Q: How does a binder grip a surface where arginines sit beside acidic residues, with leucines and a stretch of strand nearby? Every charge it buries gives up water and needs a partner in return. Here that surface belongs to the phosphonate C-P lyase system protein PhnH from unclassified Adlercreutzia, and the binder is a nanobody, numbered sequentially rather than by an antibody scheme.

The target: MTEEPSRASLREEALHRHQRNFRRVLDACAYPGTVVRLEVDARPQAHGAAPAALGEALFEAVSLLVDQATTFCVVDAAHAEATSFIAGETHARPCGAPDADFLVVTSRACSSVARRAVLGARAGDLLAPERGASVIVGCEYVRSFGQSLVRRSSPAGARSSKPPADLCRVEVRGPGVDGANRFVVDRVDWALARAERADEFPCGIDVLLVDRDGFAVMVPRTSALALADGKAA

The starting nanobody: EVQLVESGGGLVQPGGSLRLSCVGSGRTSNIYSSGWYRQAPGQEPEFLARINEDGYKRYADSVKGRFTISRDLAKSTVYLQMDYLKPEDTAVYYCNALGLSSLPPAWGQGTQVTVSS

Modelled complex:
């Protein structure tokens, strides 16, 4: 007879999952442009499901970074349910996009709304460069591209999570990168807005990308980006 | 690729006006935004103005009220109207474009503006 896990055992597993995921985000920070996978398995029974607008994977990333000491803004035309859920779960304070420590861009946010929010995100300055906002972007699809592993990489093709029809290739260079790291993603509105911001805000902003399956990439403010049509270079 | 060519620079007296043009060619259909910068010898480039695809414009404080960015999408051209020019506006002026075919940005070669008595 298989024993059902207790409530205490489920909470302990959730805590360990949270700790493992936090280490994965730290790894992504140390190795910009590399893809990690967050565990987004069933949440503890004591917590409600994340709203569909937010999703479990994006919320997992938010819960790792956003807490009662921080502020956040959900970037989505229909943001109210996601905002209430994040505030209730993290005890962080919602506020307007220009004042927030974190912008949370949902996968449903259209490109123009997302770009405008990232353009207006709070900037750091010489006295407090860390005051610059961080952006967490919900994506449909994030995967490694162009890994050095010969032909054992999984190129585009049949997947259990079907990739969107149009993907962009992103190349990342700079601190923590030997040469370049590459990934594919369904949206690049964050990248274009980030590049435009550099005109006035050279301190930059950090971006964490997370898809619906928990694949994630960190793009620190110090990373240089290039875009391509997903073609091999 | 996207190629950009600036024109319209020259010598002008203080208080005068110039209009710079930045003509784009190549894969211009996916340009998200275009900007103007200037660089005096030995200095870092300075952002002046930017216009994005929905027409939203941004200006550096140093030129607000004197410079105006605009565009003609049919001609793939971005303009910088510079009024009330001062000697400290003397620099090489550059345009750039950001988009799906130009990240990192595509840059023009620059056009010299000299404001002198």

A: Every structure here is a prediction, and every verdict on binding is drawn from those models, with nothing measured. The nanobody's CDR2 answers charge with charge: E53 and D54 pair with target R115 and R116, while R50 and R58 face the target's acidic patch of E196, D199 and E200. Its CDR3 loop reaches the target strand at A226 and L227.

Q: Take that design as the incumbent, with all mutations on the nanobody. P105 in CDR3 has no lasting contact with the target. What does P105H do?

A: It is predicted to be strongly deleterious, and the mutant has no reliable docking position. Proline restricts the backbone, so it may be shaping the loop.

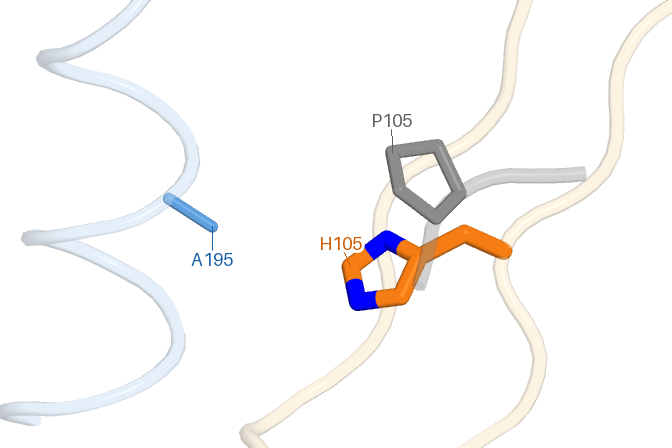
P105H overlaid on the incumbent's pose near target A195, with the old side chain gray, the new one orange and the target blue. In every panel, a dashed line is a polar contact in that particular model; the text counts only contacts that most of the models share.

Q: Its neighbor P104 rests against target A226. How does P104R fare?

A: It ranks far lower, with no dependable model of the complex. A long, positively charged side chain may be unwelcome here, though there are no contacts to confirm it.

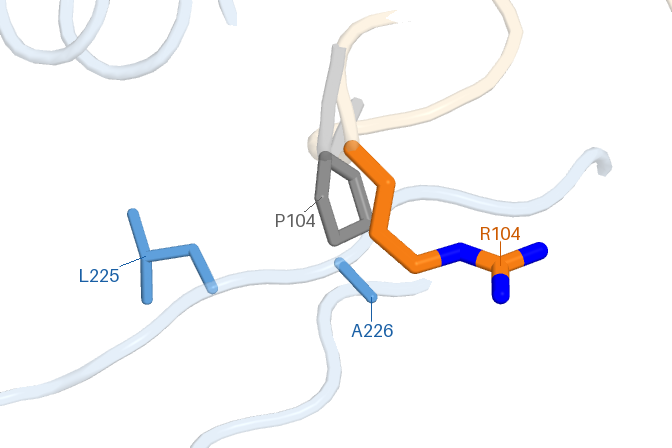
P104R overlaid on the incumbent's pose, with target L225 and A226.

Q: R50 in CDR2 lies against target E196 and forms a salt bridge with D199. What about R50L?

A: Predicted affinity decreases sharply, and the nanobody's placement becomes uncertain. Leucine offers neither charge nor side-chain hydrogen bonds, so it probably leaves the target's carboxylates short of a partner.

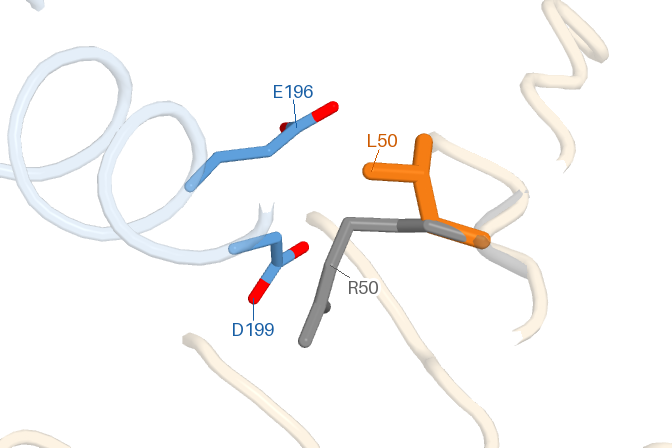
R50L superimposed on the incumbent, with target E196 and D199.

Q: G99 in CDR3 only grazes target L192 and L227. What happens with G99F?

A: The mutant ranks much lower and cannot be placed with confidence. Phenylalanine suits leucines chemically, but the ring may lack room, or the loop may need a backbone shape that favors glycine.

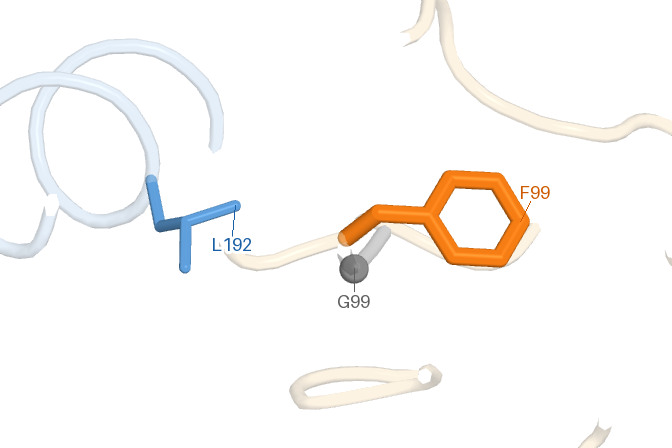
G99F overlaid on the incumbent's pose beside target L192.

Q: S33 in CDR1 lightly touches target E196. And S33N?

A: That mutation is predicted to be highly deleterious, leaving no trustworthy pose. Asparagine can donate hydrogen bonds as serine does, so its extra size or different geometry is the likelier problem.

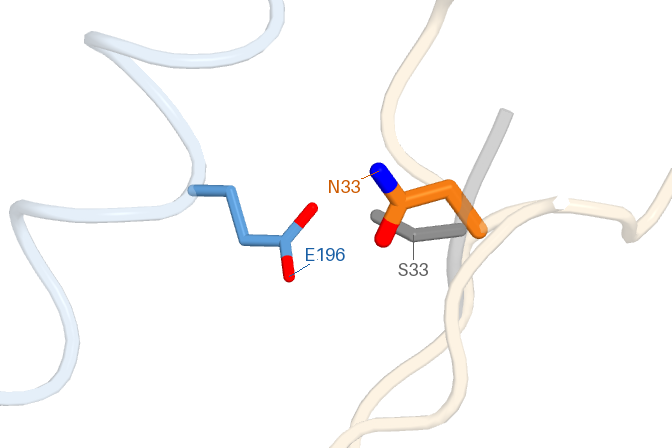
S33N superimposed on the incumbent beside target E196.

Q: What if the same serine by target E196 becomes histidine, S33H?

A: Predicted affinity again decreases steeply, and the docking is unresolved. Both replacements are larger than serine, which suggests a tight space.

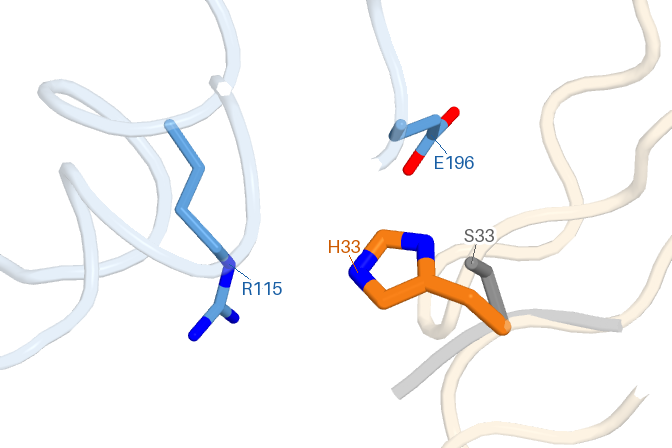
S33H overlaid on the incumbent's pose, with target R115 and E196.

Q: Back to P104, which sits on target A226. What does P104E do?

A: It is predicted to be beneficial, and this mutant becomes the incumbent. The glutamate makes no persistent target contact, but the pose shifts. Nanobody Y32 gains a hydrogen bond to the backbone of target L192, S33 settles against target E196, and Y56 meets target R116. In exchange, nanobody R58 loses its salt bridges to E196 and E200, and L103 its backbone hydrogen bond with target L227. The benefit seems indirect. Since arginine also removes the proline yet ranks far lower, the replacement's charge may matter.

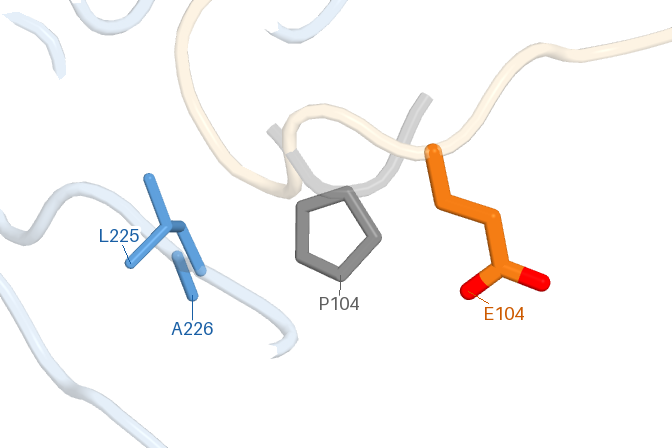
P104E with target L225 and A226.

Q: Y56 in CDR2 now leans on target R116 and L119. How does Y56E compare?

A: It ranks far lower and yields no convincing complex. Glutamate could in principle pair with the arginine, but it probably cannot replace a broad ring lying against both side chains.

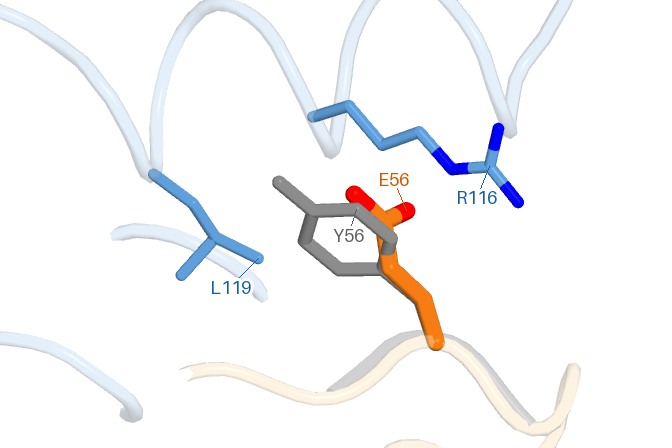
Y56E superimposed on the incumbent, with target R116 and L119.

Q: L100 in CDR3 contacts target L192 and A233. What about its isomer, L100I?

A: Predicted affinity increases, so L100I joins P104E in the incumbent. The isoleucine only brushes target L227 in this model, so the contacts do not explain the gain. Branching nearer the backbone might steady the loop.

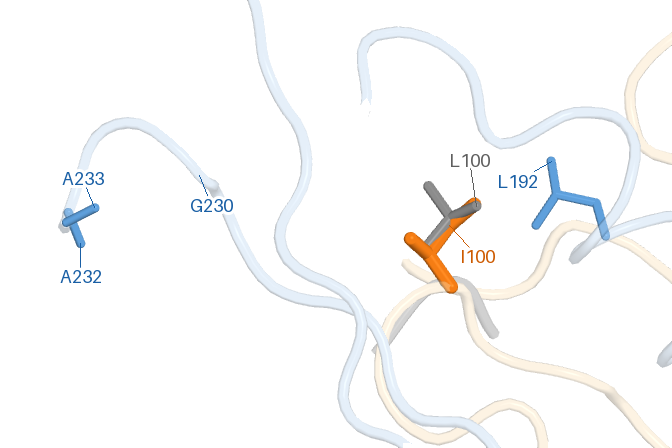
L100I with target L192, G230, A232 and A233.

Q: N52 in CDR2 makes marginal contact with target R115 and E196. What does N52Y do?

A: It is predicted to be strongly deleterious, with no secure placement. A bulky ring could crowd the neighboring salt bridges.

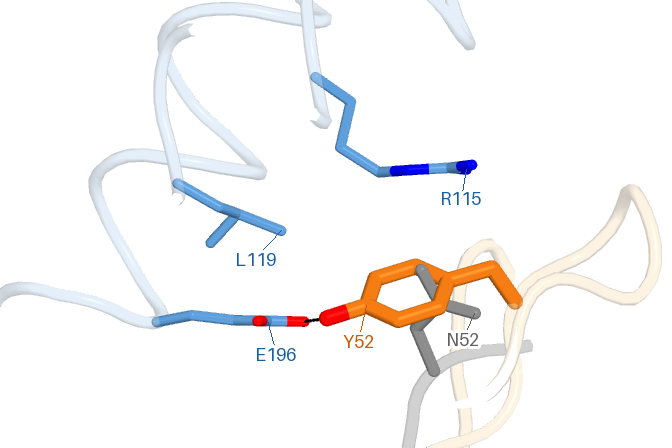
N52Y with target R115, L119 and E196.

Q: S101 in CDR3 shares a backbone-to-backbone hydrogen bond with target L227. And S101G?

A: The mutant ranks higher and takes over as incumbent, keeping P104E and L100I. The hydrogen bond persists, as it needs no side chain. Glycine's freedom may let the loop meet the strand with less strain.

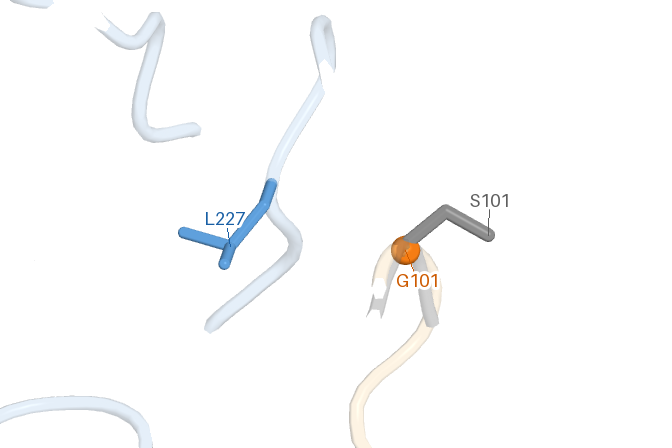
S101G with target L227.

Q: On this background N52 still skims target R115 and E196. How does N52Y fare now?

A: Once more it ranks far lower, without a credible pose. The change in CDR3 apparently does nothing to accommodate a ring in CDR2.

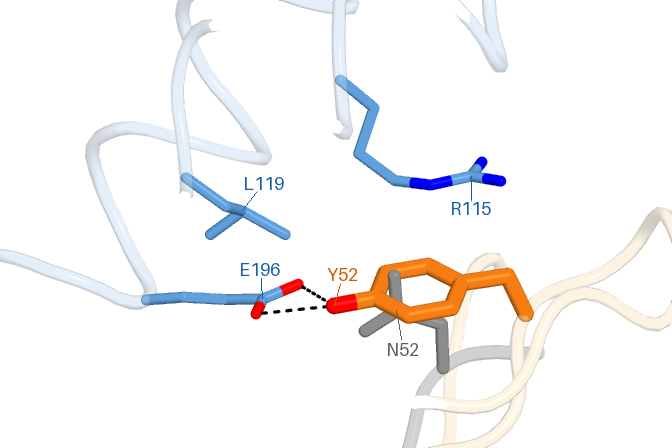
N52Y on the S101G background, with target R115, L119 and E196.

Q: Y56 still lies against target R116 and L119. What happens with Y56G?

A: Predicted affinity decreases greatly, and no reliable complex emerges. Glycine adds neither charge nor bulk, which points to loss of the ring's packing, though a looser backbone could contribute.

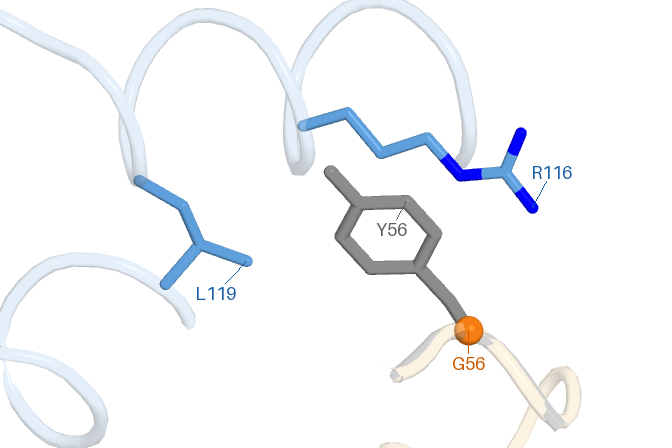
Y56G overlaid on the incumbent's pose, with target R116 and L119.

Q: And Y56E in the current incumbent, at the same contact with target R116 and L119?

A: It is again predicted to be severely deleterious, with the docking in doubt. Both replacements tried here are consistent with a need for tyrosine's flat surface.

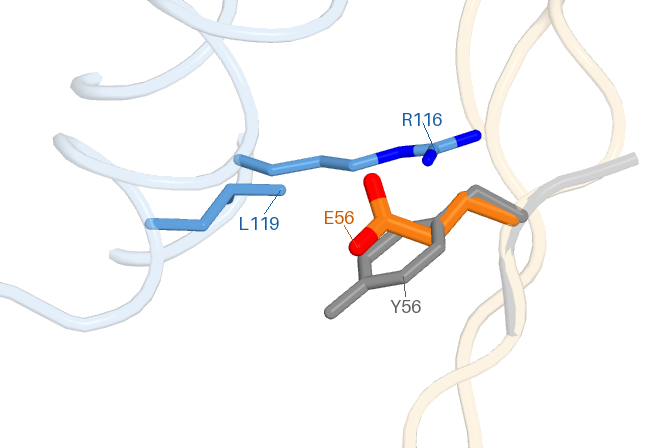
Y56E superimposed on the incumbent carrying S101G, with target R116 and L119.

Q: P105 now just reaches target D199. What does P105H do in this setting?

A: It ranks lower, a milder drop than on the starting design. The histidine forms a hydrogen bond to the backbone of target A195, but that presumably does not repay the loss of proline's hold on the loop.

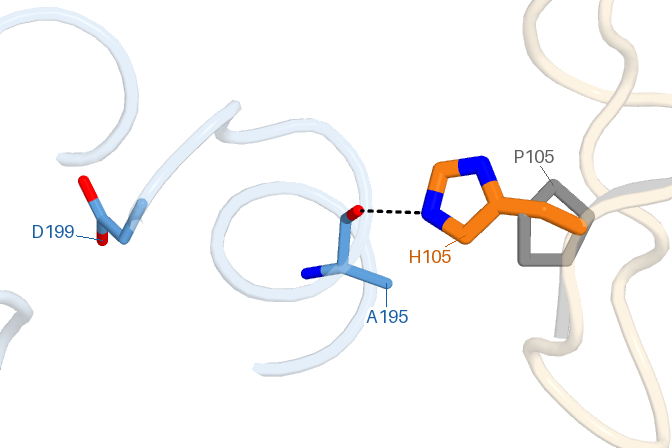
P105H with target A195 and D199.

Q: S34 in CDR1 has no consistent contact with the target. What about S34T?

A: Predicted affinity decreases. Threonine has no such contact either, so the interface offers no explanation. Its added methyl might disturb packing within the nanobody.

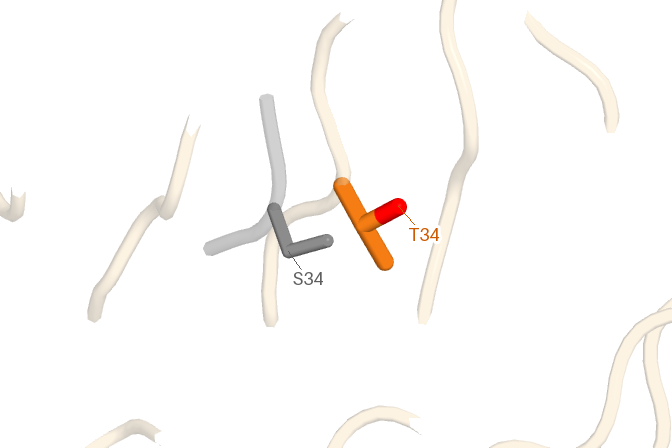
S34T, with no target residue near enough to draw.

Q: S102 in CDR3 brushes target L225 and A226. How does S102G do?

A: It ranks far lower. Glycine keeps the same faint contacts, and nanobody R50 even gains a salt bridge with target D199, so the contacts do not account for it. A second glycine directly after G101 may leave the loop too flexible.

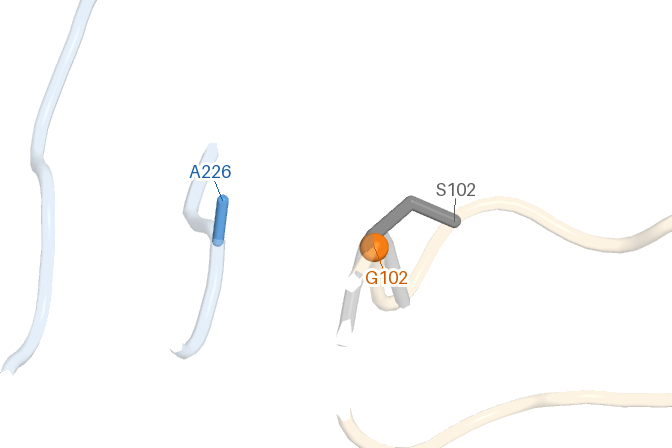
S102G with target A226.

Q: Which design comes out on top?

A: The one carrying P104E, L100I and S101G. It ranks far higher than the start, though its predicted interface is only moderately confident.

Its sequence: EVQLVESGGGLVQPGGSLRLSCVGSGRTSNIYSSGWYRQAPGQEPEFLARINEDGYKRYADSVKGRFTISRDLAKSTVYLQMDYLKPEDTAVYYCNALGIGSLEPAWGQGTQVTVSS

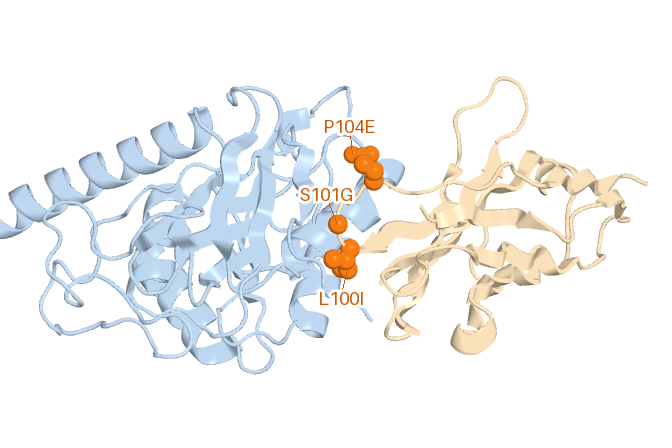
The final complex, with the target pale blue, the nanobody pale orange and the side chains that differ from the start as orange spheres.

Q: So what does this target want from a binder?

A: On the helices, the predictions favor matched charges flanked by aromatic rings. Nanobody E53 and D54 pair with target R115 and R116, while Y32 covers target R115, L192 and E196, and Y56 covers target R116 and L119. Target E196 takes hydrogen bonds from nanobody S33 and, through its backbone, R50. Target D199 meets nanobody Y37 and N96, and target E200 meets F47 and, in the final model, pairs with R58 again.

For CDR3, the models favor aliphatic side chains and a backbone hydrogen bond: L98 on target A195 and E196, I100 on target L192 and L227, L103 on target L225 and L227, and G101 bonded to the backbone of target L227. They prefer glutamate at nanobody position 104 and proline at 105, probably for indirect reasons.

They disfavor enlarging the nanobody's S33, S34, N52 or G99, trading R50 for leucine, removing the ring of Y56, and placing arginine at 104 or glycine at 102.